# A minibinder against a Corynebacterium DUF1877 family protein

The binder covers a largely acidic surface of a DUF1877 family protein from Corynebacterium, taking in a helical stretch, neighboring loops and strands, and both ends of the chain. It is an 81-residue minibinder that meets this surface mainly through helices 1 and 4. All structures and binding outcomes here are computed predictions, not measurements.

Target sequence: MIVPYYFELSDEQLASLQAAPDEDTATDIVFEWLEEEDDTEVEDYIEFDKAPHFAAEYFTEHDPSLIPAIYGVTTIVEDPPVLISTAQEAAEFAEKLAAVAPTIDDYDVLEVVTGLADFYSKAAAAGHAVCIVCN

Starting binder: SAADSRLGRRLQYQMKYQVKYATNPEFRALIAEYAARIAAAESDAEIERLLRELLRRAAGIEGSFSKRDAKHYKRLYNYLY

Folding the sequences together gives this model.
Amino acid sequence: MIVPYYFELSDEQLASLQAAPDEDTATDIVFEWLEEEDDTEVEDYIEFDKAPHFAAEYFTEHDPSLIPAIYGVTTIVEDPPVLISTAQEAAEFAEKLAAVAPTIDDYDVLEVVTGLADFYSKAAAAGHAVCIVCN
Amino acid sequence: SAADSRLGRRLQYQMKYQVKYATNPEFRALIAEYAARIAAAESDAEIERLLRELLRRAAGIEGSFSKRDAKHYKRLYNYLY
Repeated sequence: MIVPYYFELSDEQLASLQAAPDEDTATDIVFEWLEEEDDTEVEDYIEFDKAPHFAAEYFTEHDPSLIPAIYGVTTIVEDPPVLISTAQEAAEFAEKLAAVAPTIDDYDVLEVVTGLADFYSKAAAAGHAVCIVCN
Repeated sequence: SAADSRLGRRLQYQMKYQVKYATNPEFRALIAEYAARIAAAESDAEIERLLRELLRRAAGIEGSFSKRDAKHYKRLYNYLY
């Protein structure tokens, strides 16, 4: 099962991704970012292996409006999936994830929810969009 | 053909980048060999069989993997599991 990778995008990165003339170019841009980050001691992306899929299952039952916090809002590439969320959407997700976290009794789901809430809060504070790629 | 299936297209794209960036030459050679065989496969079942074979052979050299090689292995593993 392919898993989501979460990137905070600089304004330059967002512009480059949105300017891509086709899905293959957009996919190339994102995969180059992923491979560049894999060379570093500390990756700029975050990931939680398969646990985001379990969080999405939880939200399907409890709050479907939070599924886009797991997988992204706006589709850039259908296959492999590449999506973005705006800084404003990140701020909304940070608030909603933090608000729901106290009600979650599944430790693995709670870890993803709190990790994503922090990630979205940091992106929103910087005024940055977020990219989600499933790979 | 692999070009006509979701699994085949995803693997071909993933493996293209893994060959380009792999640091272990034995693993790079395995990925390249299986990318070619997967491109010629006629069904998703054949693709999955080939990917399982790749992962079994790669496990035999995992003791020499860099951090990047281990990430590449895990990303291929995720297509099956």

Each variant is made from the template, the best design so far, and compared with it. Substitutions always refer to the binder.

1. Q14->N shortens a helix 1 side chain that hydrogen bonds to target N135. Computed binding is about unchanged, and the template stays. Asparagine makes the same bond, so either amide appears able to reach.

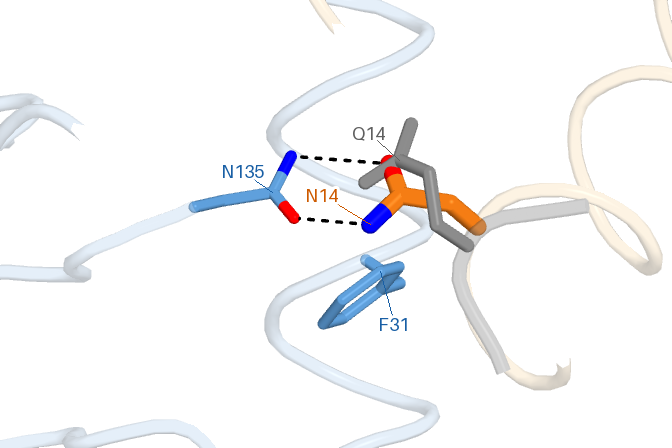
Q14->N beside target F31 and N135, with the old side chain gray, the new one orange and target residues blue. These views use one predicted model apiece and draw its polar contacts as dashes; the discussion ignores those that don't recur across predictions.

2. N78->R replaces a helix 4 residue whose contact is a backbone hydrogen bond with target M1. Computed binding goes up, and this becomes the template. Arginine keeps that bond, lies against target V3 and D49, hydrogen bonds to Y5 and forms salt bridges with E47 and D49. Its long, positive side chain probably suits this acidic site. Binder K74 meanwhile shifts from target D49 to E47.

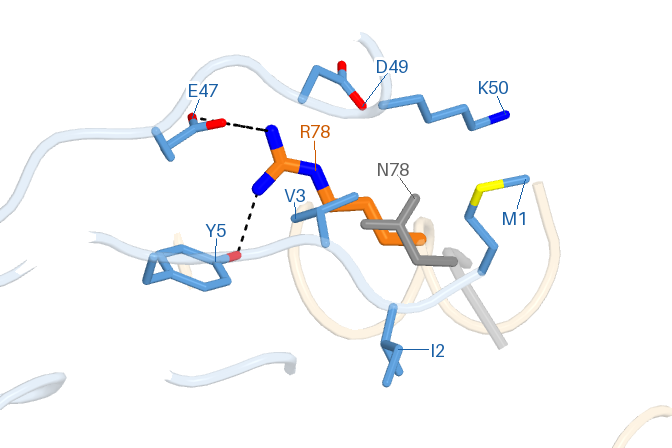
N78->R with target M1, V3, Y5, E47 and D49.

3. Y13->L removes a helix 1 tyrosine that hydrogen bonds to target D24 and rests against T27, F31 and P80. Computed binding goes down, so tyrosine stays. Leucine still touches target T27 and F31 but misses D24 and P80, and binder R9 also lets go of D24. In this template, the smaller side chain seems to give up contacts without enough in return.

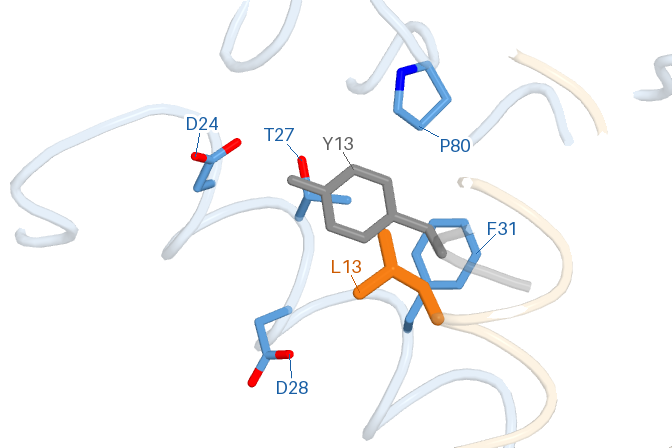
Y13->L with target D24, T27, F31 and P80.

4. R78->E reverses the charge of the helix 4 residue that pairs with target E47 and D49. Computed binding drops sharply, and the substitution is discarded. The prediction gives no reliable bound arrangement to inspect, but repulsion between glutamate and the target's carboxylates is a likely cause.

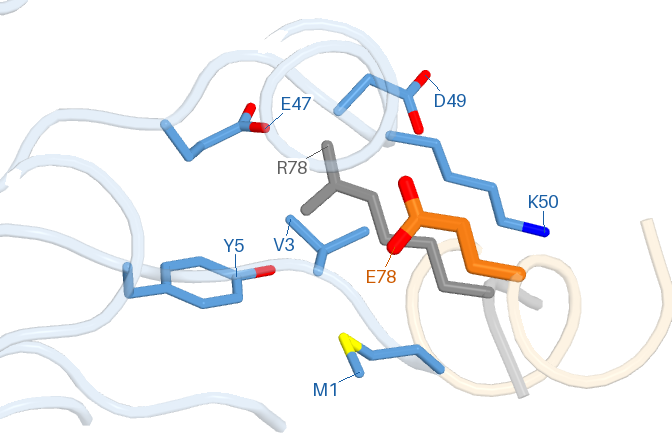
R78->E with target Y5, E47, D49 and K50.

5. K16->E changes the helix 1 lysine that forms a salt bridge with target D28. The result is a large fall in computed binding, and lysine is retained. The binder can no longer be placed with confidence. Presumably an attraction to this acidic helix has become a repulsion.

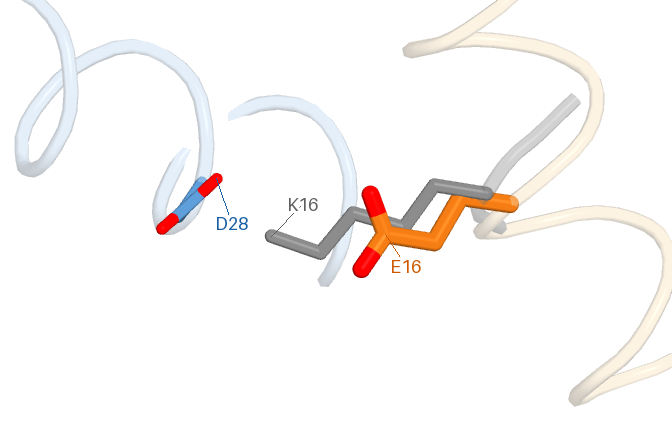
K16->E beside target D28.

6. R9->W replaces a helix 1 arginine that pairs with target D24 and hydrogen bonds to the backbone of D79. Computed binding goes far down, leaving the template as it is. No dependable complex emerges. Lost charge, the bulk of the rigid indole ring, or both could be responsible.

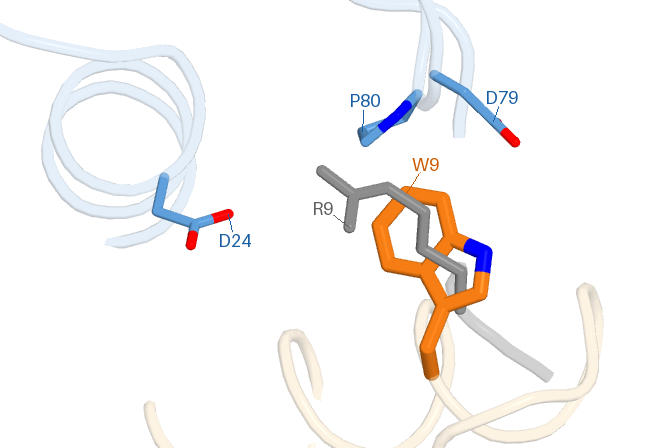
R9->W with target D24, D79 and P80.

7. Q12->L + R68->K + R78->N alters both helices. Binder Q12 has no lasting target contact, R68 binds the side chain and backbone of target E35, and R78 reaches target V3, Y5, E47 and D49. Together they bring computed binding down, and none is kept. Binder L12 stays clear of the target and K68 still holds E35. Binder N78 keeps the backbone bond to target M1 and finds K50, but loses arginine's side-chain contacts. That loss is a plausible cause, though the variant does not isolate it.

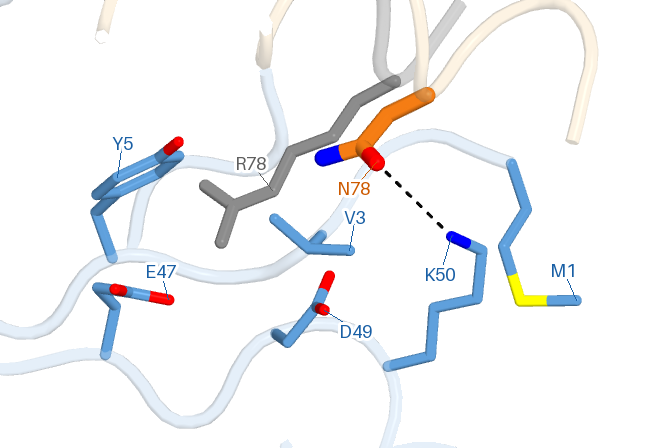
R78->N with target M1, Y5, E47, D49 and K50.

8. R6->I + Y17->K + K67->Q changes two helix 1 residues and one in helix 4. Binder R6 touches target D79, Y17 hydrogen bonds to target D28 while covering F31 and E32, and K67 bonds to the backbone of target E41. Computed binding falls steeply, and the template stands. Binder I6 still meets target D79, K17 forms salt bridges with target D28 and E32, and Q67 only grazes target T40. The new ion pairs may not make up for the lost aromatic ring and backbone bond, but the effects cannot be separated.

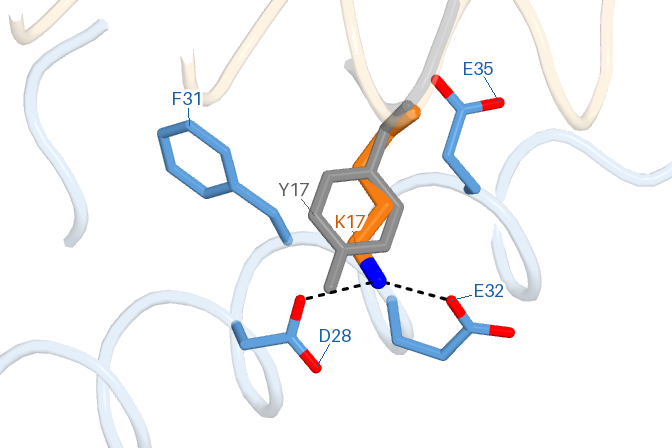
Y17->K with target D28, F31, E32 and E35.

9. R68->K + R78->N + Y79->Q lies wholly in helix 4. Binder R68 holds target E35, R78 pairs with target E47 and D49, and Y79 rests on target I2 and hydrogen bonds to N135. Computed binding stays about level, and the template is kept. Binder K68 adds contacts with target D38 and D39, N78 makes backbone bonds with target M1 and I2, and Q79 hardly reaches the target. The gains may offset the losses, which suggests that the value of arginine at 78 depends on its surroundings.

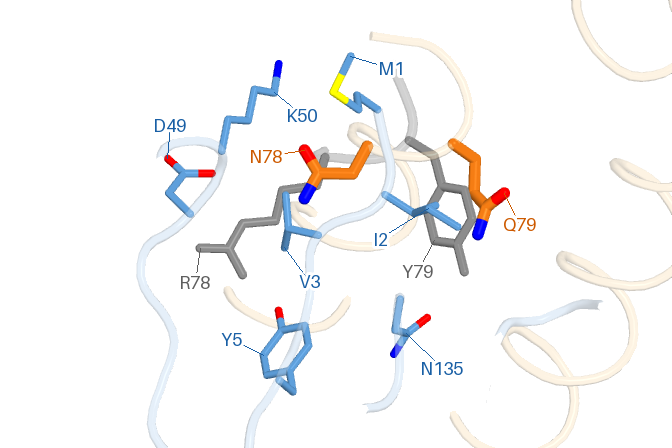
R78->N + Y79->Q with target M1, I2, D49 and N135.

10. R6->K + Q14->N + E42->R combines two helix 1 substitutions with one in a loop. Binder R6 touches target D79, Q14 bonds to target N135, and E42 has no persistent contact. Computed binding goes up substantially, and all three enter the template. Binder K6 and N14 keep the old contacts, R42 stays off the target, and Y79 now leans on target N135. These contacts do not explain so large a gain. A more positive binder may be drawn to the acidic target, but no single substitution can be credited, and Q14->N alone was neutral.

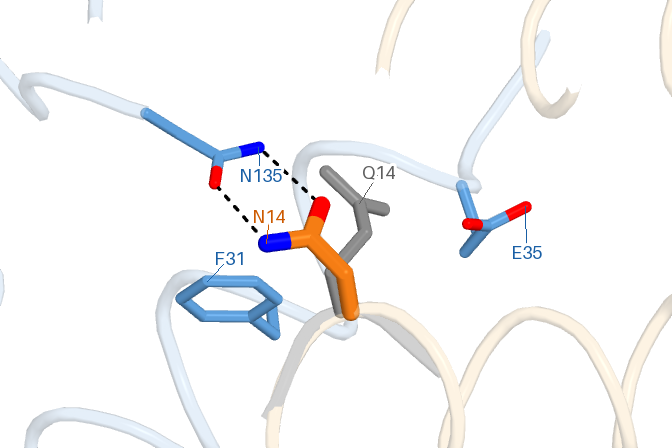
Q14->N with target F31, E35 and N135.

11. N14->M exchanges the helix 1 amide bonded to target N135 for a nonpolar side chain. A large drop in computed binding follows, so asparagine remains. Methionine touches target N135 without the hydrogen bond, while binder K6 and R9 lose target D79 and D24, respectively. Since both amides work here, the polar bond probably matters more than side-chain length.

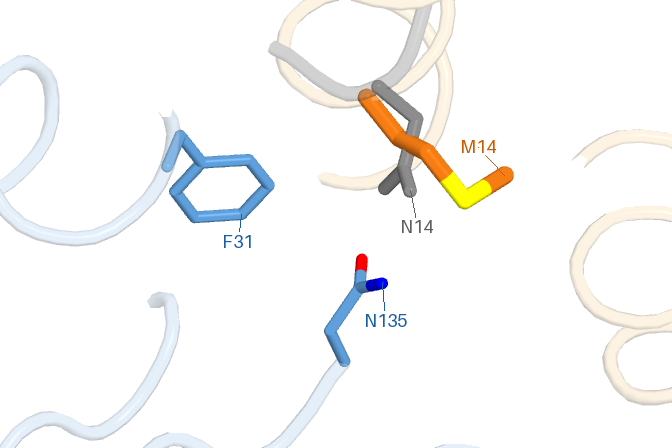
N14->M beside target F31 and N135.

12. R10->A truncates a helix 1 arginine that lies against target I2 and forms a salt bridge with D79. Computed binding goes down heavily, and arginine is kept. Alanine only brushes target I2 and N135, and binder K6 and R9 lose their contacts with target D79 and D24. R10 seems to anchor this end of the helix for its neighbors too.

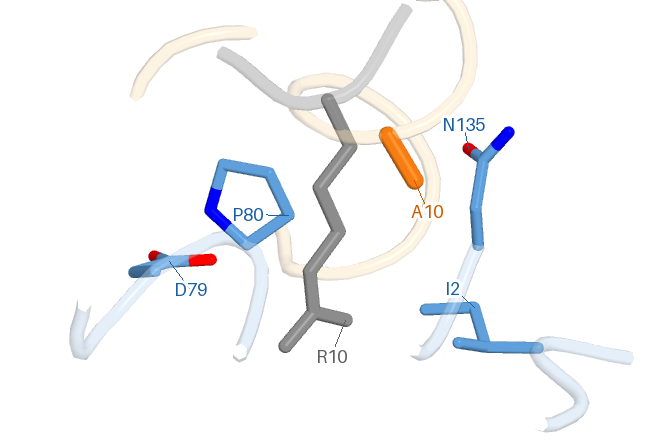
R10->A with target I2, D79, P80 and N135.

13. R68->K now comes alone, at a helix 4 residue that pairs with target E35 and E37 and bonds to the E35 backbone. It takes computed binding down and is not adopted. Lysine holds target E35 but not E37. Arginine's broader guanidinium group is probably better at spanning these carboxylates.

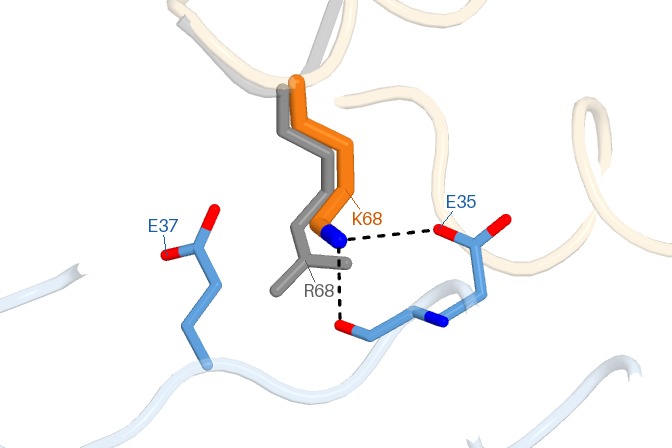
R68->K with target E35 and E37.

14. Y13->L returns on the current template, where the tyrosine bonds to target D24 and touches T27 and F31. This time computed binding goes up, and leucine joins the template. It contacts target T27, F31 and P80, and binder Y17 gains a bond to the backbone of target D28. In variant 3 the same substitution lost the P80 contact, whereas here it gains it. The intervening substitutions may have seated helix 1 so that leucine fits this nonpolar patch.

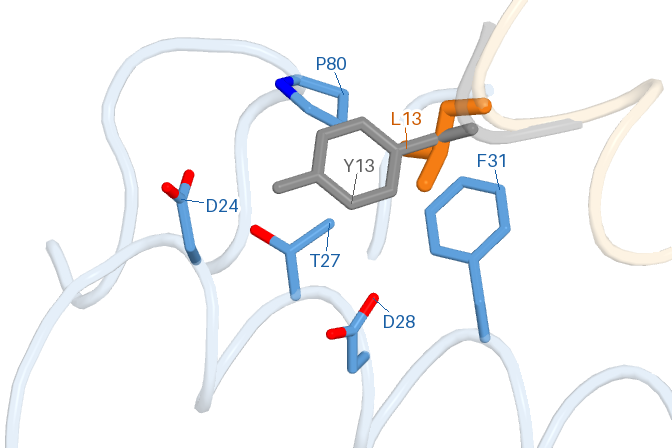
Y13->L with target D24, T27, D28, F31 and P80.

15. R78->K keeps the charge of the helix 4 residue touching target M1, V3, Y5, E47 and D49. Down goes computed binding, and arginine stays. Lysine retains the M1 backbone bond and the E47 salt bridge but loses V3, Y5 and D49. Positive charge alone apparently cannot reproduce arginine's shape and hydrogen bonding.

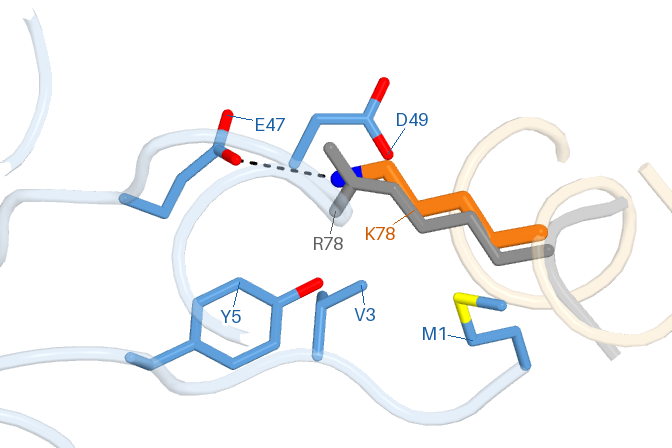
R78->K with target M1, V3, Y5, E47 and D49.

16. K67->R changes a helix 4 lysine that bonds to the backbone of target E41 and pairs with E43. Computed binding holds steady, and the template keeps lysine. Arginine preserves both interactions and adds a salt bridge with target E37. That may add little because binder R68 and K71 already engage E37.

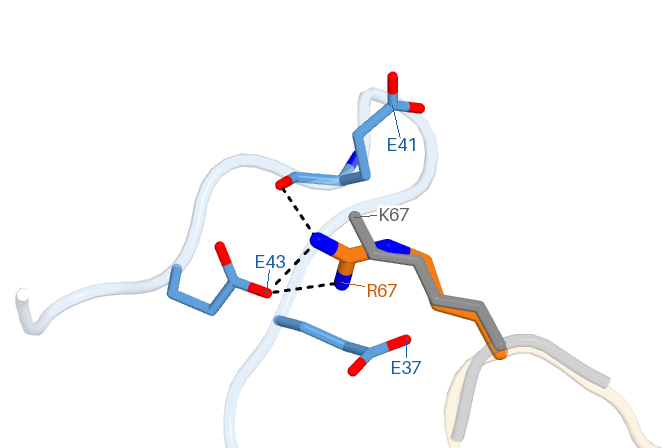
K67->R with target E37, E41 and E43.

The best design is variant 14, carrying R6->K + Y13->L + Q14->N + E42->R + N78->R. Its computed binding is far above that of the starting design, and its interface is predicted with confidence.

Final binder: SAADSKLGRRLQLNMKYQVKYATNPEFRALIAEYAARIAAARSDAEIERLLRELLRRAAGIEGSFSKRDAKHYKRLYRYLY

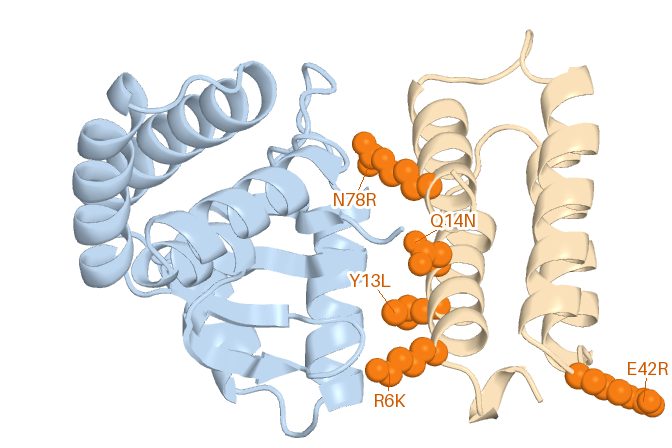
The final complex, with the target pale blue, the binder pale orange and side chains that differ from the start as orange spheres.

The predictions favor a binder that presents positive side chains along both helices. On helix 1, they favor R9 and R10 near target D79, K16 against target D28, and an amide at 14 for target N135. Binder position 13 meets the nonpolar patch of target T27, F31 and P80, where leucine beats tyrosine only in the later template. Binder Y17, lying over target F31, looks worth keeping, though it was never changed alone. Binder K20 and Y21 engage target E32 but are untested.

On helix 4, arginine is favored over lysine at 68, facing target E35 and E37, and at 78, facing target Y5, E47 and D49. Either serves at 67. Binder K71, H72, K74 and R75 also line this acidic face but were not varied.

The predictions argue against glutamate at 16 or 78, tryptophan at 9, alanine at 10 and methionine at 14. They also show that an extra salt bridge need not help, and that a substitution can fare differently once the template has changed.